# Fitting a minibinder to a cyanobacterial XisI family protein

A phenylalanine in a loop near the end of the chain gave this site an aromatic landmark, set beside an aspartate and near several leucines. It belonged to the target, an element excision factor XisI family protein from Cyanophyceae. No binder here was made or assayed, and all structures and binding effects are predictions.

Target sequence: MESRYRYLNILETIIRDYYNWVNDANNDTDEYCLIIDRERGYFLLHSISWEGDRRYDRTMIFVRLKNDKIWIETDETKRGITPDLLQAGIPNTEIVLGFLPPSKRPLSDFALC

Starting binder: GPYENRFRLSDDELKRVIKAAALSGHVAYLKEAKEYLSPEEKEKFERISERVFRENPELRELAGV

Backbone model:
């Protein structure tokens, strides 16, 4: 099995599990949109919510495959998704904290790029 | 939910998770993760957290701990 195919499957499983979990807890105040593009390797969970007359849309999770590594571009989950990636057996050298500026990535002990 | 399983991370993996959480501002993760741990896992989490913040004082301020 190719590393890319394995990583795509791991990412899809993680983001679908999160999507199902937030929907199971939903009282219809929020709408969750799951967007998966396996060809490009993009996995996105988005929410739309209302506070009175004000509409918010925000990205909860944006993870992608880029240059054969997993880039975490957005992670607004309470637990973070890095434990899930490590538990699935993805080495730290293949994960990039894309939400950090390059100057801060060395502090993380994950891949720089 | 999908987060009922216990973490089976090595000391080094847990260190990386704690650093990532501090850098991202995910303070709630640090608090909530401990609540789902067994006593043995909680001791490991606290020991590794103390080491991370001792060795990286700037992360302590970012995490608010």
């Amino acid at each position: 099995m190719e590393s890319r195919y394995r990583y795509l499957n791991i990412l899809e499983t993680i983001i679908r599990d999160y999507y199902n979990w937030v929907n199971d807890a939903n009282n219809d105040t929020d709408e969750y949109c799951l967007i998966i593009d396996r060809e490009r390797g993009y996995f996105l969970l988005h929410s739309i919510s209302w506070e009175g007359d004000r509409r918010y849309d925000r990205t909860m999770i944006f993870v992608r495959l880029k240059n054969d590594k997993i880039w975490i571009e957005t992670d607004e989950t309470k637990r973070g998704i890095t434990p899930d990636l490590l538990q699935a057996g993805i080495p730290n050298t293949e994960i990039v904290l894309g939400f950090l500026p390059p100057s801060k990535r060395p502090l993380s002990d994950f891949a720089l790029c | 939910g999908p987060y009922e399983n216990r973490f089976r991370l090595s000391d080094d993996e847990l260190k990386r998770v704690i650093k990532a959480a501090a850098l991202s501002g995910h303070v709630a993760y640090l608090k909530e993760a401990k609540e789902y741990l067994s006593p043995e896992e909680k001791e490991k989490f606290e020991r590794i957290s103390e080491r991370v913040f001792r060795e990286n004082p700037e992360l302590r301020e970012l995490a608010g701990v």

The 65-residue binder began with a loop, followed by helices. Its helix 1 lay against the target's Pro83, Leu86 and the stretch from Phe99 to Phe110, while helix 2 met the region from Asp75 to Arg79. Residues numbered above 65 always belong to the target. Each trial was made on the template, meaning the best design up to that point, and compared with it.

## The N-terminal loop and helix 1

The first trial, E4D, left computed binding about level. In the binder's loop, Glu4 had no lasting contact, whereas Asp4 and nearby Pro2 both formed backbone hydrogen bonds to Arg79. The binder's Lys19 drew back from Asp109, and the substitution was not kept.

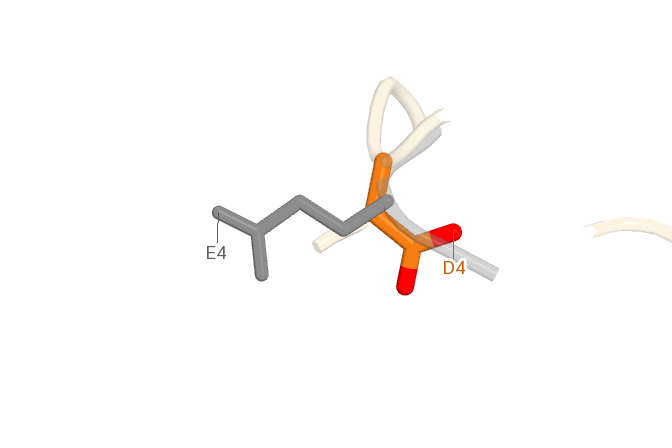
E4D, with no target residue near enough to draw; close-ups show old side chains in gray, new ones in orange and target residues in blue. Each close-up shows one of several predicted models, with close polar atoms joined by dashes; the discussion ignores those that don't recur across predictions.

Y3D/A20V also ranked alongside the template in silico. The binder's Tyr3 had rested against the target's Tyr18 and Arg79, while Asp3 met the target's Trp21 instead. In helix 1, Ala20 had only grazed a largely nonpolar patch, and the bulkier Val20 settled against Thr82, Leu97 and Phe110. Better filling may have offset the lost aromatic ring, but the two effects were not separated.

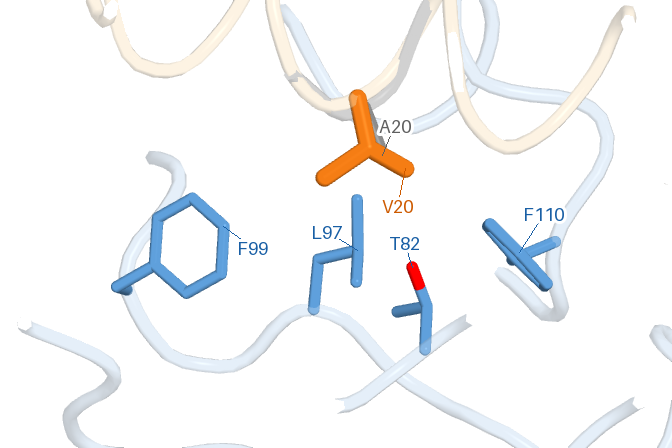
A20V with the target's Thr82, Leu97, Phe99 and Phe110.

With R8E, predicted binding hardly moved. The binder loop's Arg8 had brushed Gln87, and Glu8 made a backbone hydrogen bond to it. Reversing the charge seemed to matter little here.

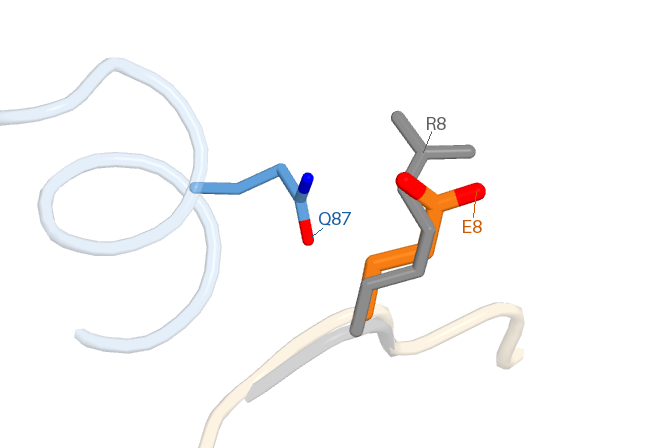
R8E beside the target's Gln87.

L23I came out even in the prediction. In helix 1, Ile23 kept the leucine's contacts with Leu100, Leu107 and Ser108 and added Lys104. Either aliphatic shape apparently suited this leucine-lined patch, and the starting design remained the template.

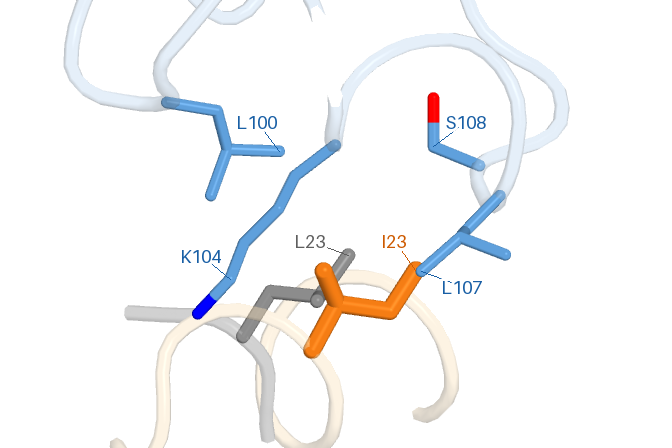
L23I among the target's Leu100, Lys104, Leu107 and Ser108.

R16L made computed binding go up. Arg16, in helix 1, had lain against Asn92, Asp109 and Phe110 without forming a salt bridge to the aspartate. Leu16 retained those neighbors and reached Leu86 too. A compact hydrocarbon probably suited the space between a leucine and a phenylalanine better than a long, charged side chain did. Elsewhere, the binder's Pro2 and Phe7 engaged Arg79, and its Lys19 shifted from Asp109 toward Ser108. This design became the template.

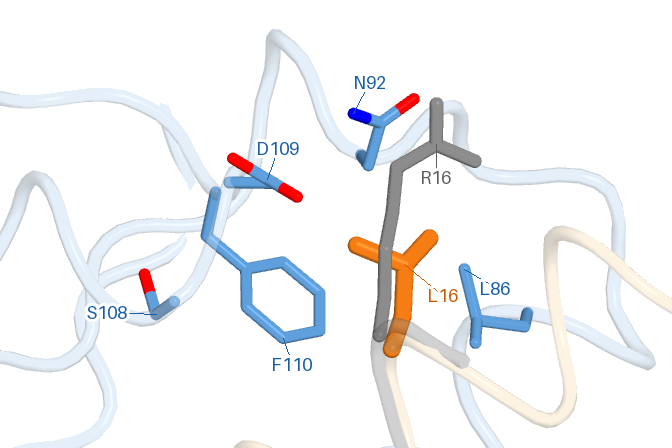
R16L with the target's Leu86, Asn92, Ser108, Asp109 and Phe110.

## The loop and helix 2

R6L/H26K produced no clear change in predicted binding. The binder's Leu6 reached Pro83, where Arg6 had found no stable partner. In helix 2, His26 had leaned on Glu76 in this template, whereas Lys26 hydrogen-bonded to the backbone of Asp75 and Thr77 and touched Gly80. The binder's Asn5 gained a hydrogen bond to Asp84, but its Phe7 left Arg79 and Pro83, and its Tyr3 left the target's Trp21. Gains and losses may have cancelled, and neither substitution was retained.

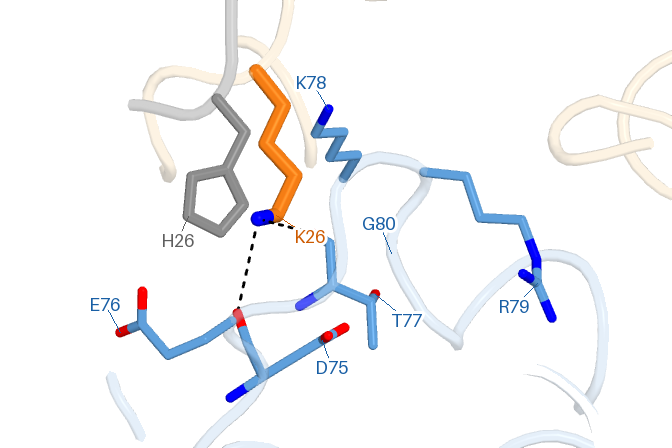
H26K along the target's Asp75 through Gly80.

Tried on the Leu16 template, E4D again tied in the prediction. Neither acid held a contact from the binder's loop, so the template stood.

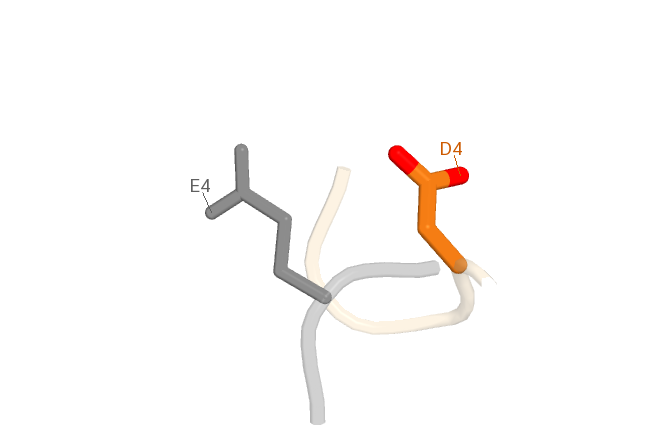
E4D with the old binder overlaid on the new pose and no target residue near enough to draw.

H26K/K31Q outperformed the template in silico. Lys26 again traded the histidine's contact with Glu76 for Gly80 and hydrogen bonds to the backbone of Asp75 and Thr77. A lysine's flexible arm can deliver a positively charged donor to exposed carbonyl oxygens, which plausibly helped. Position 31, also in helix 2, stayed clear of the target before and after, and the binder's Phe7 lost Arg79. Both substitutions were carried forward, although their separate contributions remained unknown.

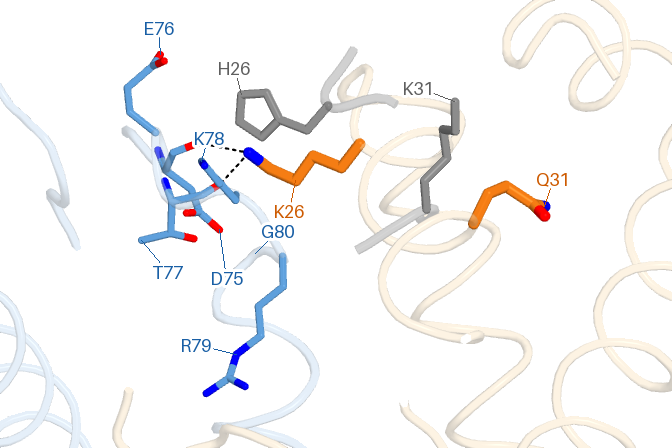
H26K/K31Q, shown with the target's Asp75 through Gly80.

## The binding face of helix 1

L16A/L23F sent computed binding sharply down. The binder's Leu16 had contacted Leu86, Asn92, Asp109 and Phe110, and its Leu23 had contacted Leu100, Leu107 and Ser108. The variant could not be placed reliably on the target, so its contacts could not be read. Alanine may have left a cavity, phenylalanine may have been too bulky, or both. The template kept its leucines.

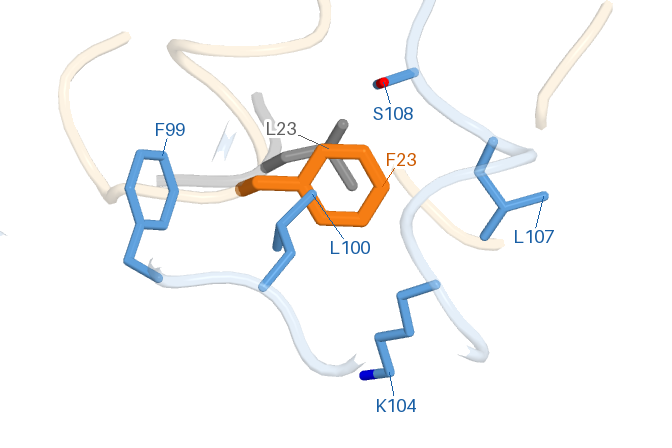
L23F with the target's Phe99, Leu100, Lys104, Leu107 and Ser108.

## The loop and the outer helix surfaces

R6L/K34A/K44R came out ahead in the prediction. Leu6 in the binder's loop lay against Pro83, a natural nonpolar partner that Arg6 had not engaged. Position 34 in helix 2 and position 44 in helix 3 held no target contact in either form. Leu6 offered the visible explanation, but it had earlier been part of a neutral pair and was never tried alone. All three substitutions entered the template.

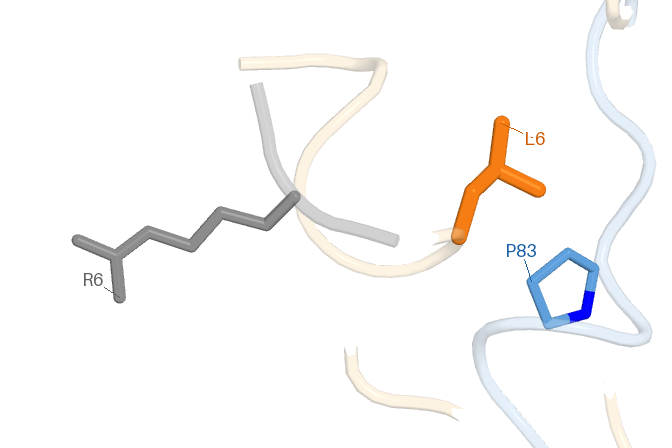
R6L beside the target's Pro83, with the old binder overlaid on the new pose.

For P2L/N5E, computed binding was essentially unchanged. In the binder's loop, Pro2 had made a backbone hydrogen bond to Arg79, which Leu2 merely skimmed. Glu5 preserved the backbone hydrogen bond to Gln87 but gave up the asparagine's snug fit against it and its hydrogen bond to Asp84. These contacts seemed dispensable, though the pair earned no place in the template.

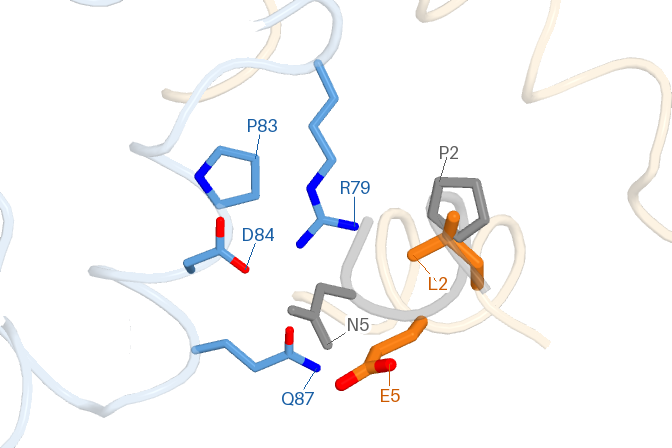
P2L/N5E with the target's Arg79, Pro83, Asp84 and Gln87.

Another trial of E4D was computed to be neutral. Position 4 of the loop stayed disengaged with either side chain, and Glu4 remained.

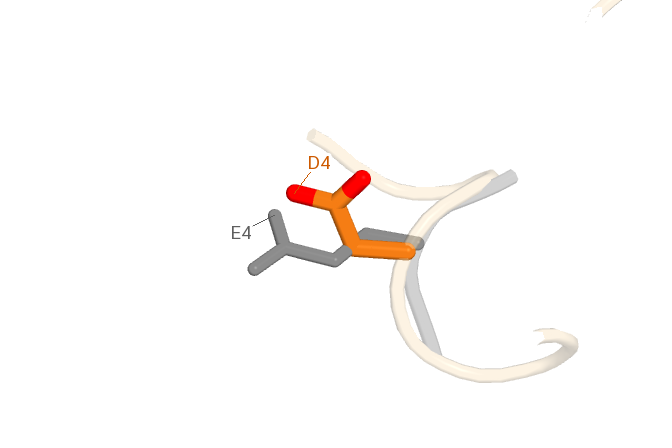
E4D, with no target residue close enough to appear.

## Where helix 1 meets helix 2

K26T was computed to be unfavorable. The binder's Lys26 had bonded to the backbone of Asp75 and Thr77 and lain along Lys78 and Gly80. Thr26 maintained none of this, and the binder's Tyr29 also lost Arg79. Threonine can donate a hydrogen bond but was probably too short to reach. This single substitution supported keeping the lysine.

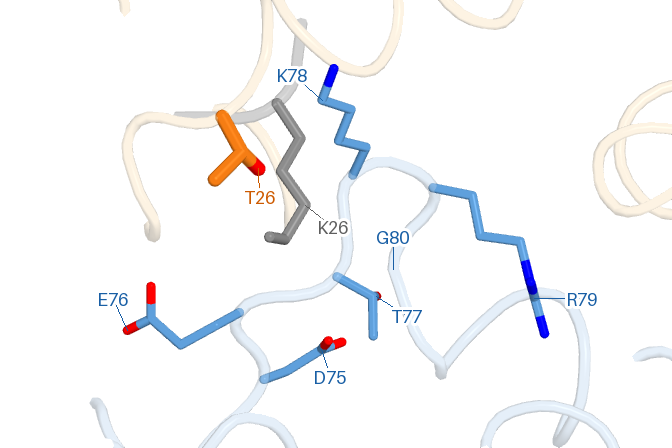
K26T facing the target's Asp75 through Gly80.

A22V ranked lower in the prediction and was dropped. Neither side chain engaged the target from this helix 1 position, and the only loss was the binder's Asn5 easing away from Gln87. The contacts did not explain the result well. Valine branches close to the backbone and suits helices less than alanine does, which may have contributed.

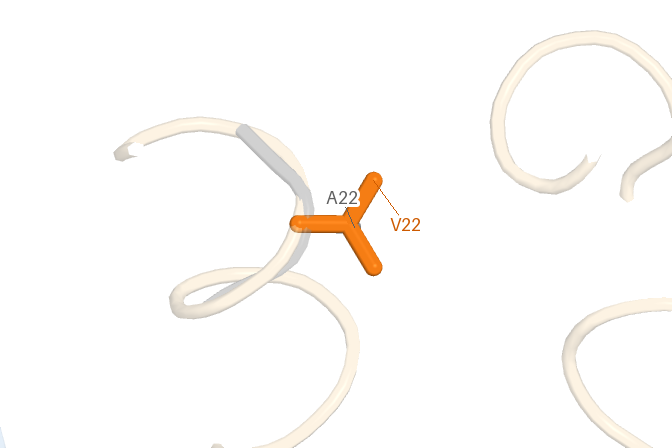
A22V, with no target residue within drawing range.

## Around the target's Arg79 and adjoining helix

Computed binding rose with E4D/E13K. This time the binder loop's Asp4 lay against Arg79 and formed a salt bridge, where Glu4 had been free. In helix 1, Glu13 had rested on Leu86, which Lys13 scarcely reached, and the binder's Asn5 loosened against Gln87. The charge pairing was plausible as a benefit, yet E4D alone had repeatedly been neutral, so the gain may have depended on Lys13 or on the combination. Both joined the template.

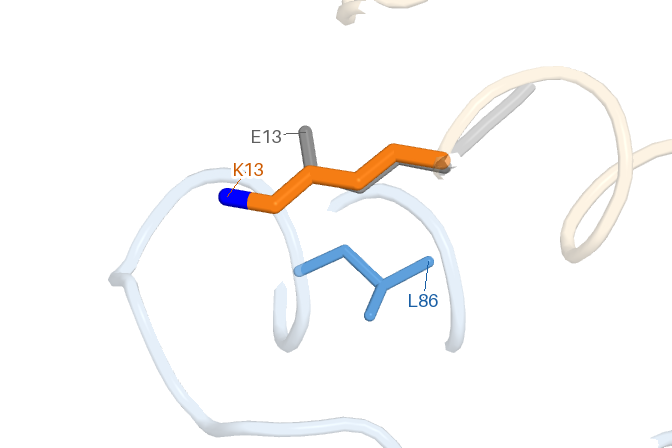
E13K beside the target's Leu86.

L9F underperformed in silico. The binder loop's Leu9 had touched Gln87, while Phe9 spread across Pro83, Leu86 and Gln87, and the binder's Ala20 gained Phe110. However, its Asp4 lost the salt bridge to Arg79 and its Lys26 left Lys78. The larger ring may have nudged the binder out of position, costing more than the added contact was worth. Leu9 stayed.

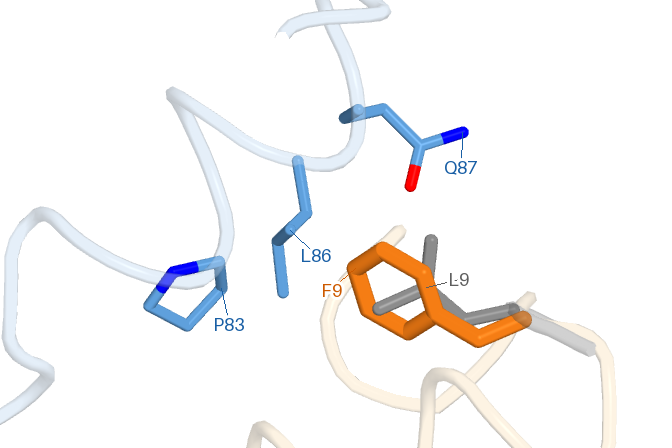
L9F against the target's Pro83, Leu86 and Gln87.

## The resulting interface

The best design overall was the template formed by E4D/E13K, which also carried R6L, R16L, H26K, K31Q, K34A and K44R. It ranked far higher than the start in the prediction, with a confidently modelled interface.

Final binder: GPYDNLFRLSDDKLKLVIKAAALSGKVAYLQEAAEYLSPEEKERFERISERVFRENPELRELAGV

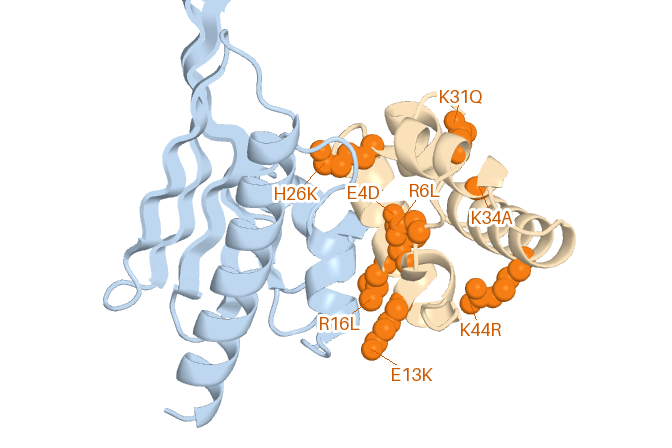
The final complex, with the target in pale blue, the binder in pale orange and side chains that differ from the start as orange spheres.

The predictions favored medium-sized aliphatic side chains on the binder's helix 1: leucine at position 16 between Leu86 and Phe110, and leucine or isoleucine at 23 against Leu100 and Leu107. At 26 they favored a long hydrogen-bond donor, lysine, reaching the backbone of Asp75 and Thr77. Leucine at 6 against Pro83 and aspartate at 4 against Arg79 had weaker support, having come out ahead only alongside other substitutions.

The binder's Val17, Ser24, Tyr29 and Lys19 also contributed contacts, the last through a salt bridge to Asp109, while Glu58 and Leu59 in helix 4 met Leu107. None of these was varied. The predictions argued against threonine at 26, valine at 22, phenylalanine at 9 and, most strongly, shrinking position 16 while enlarging 23.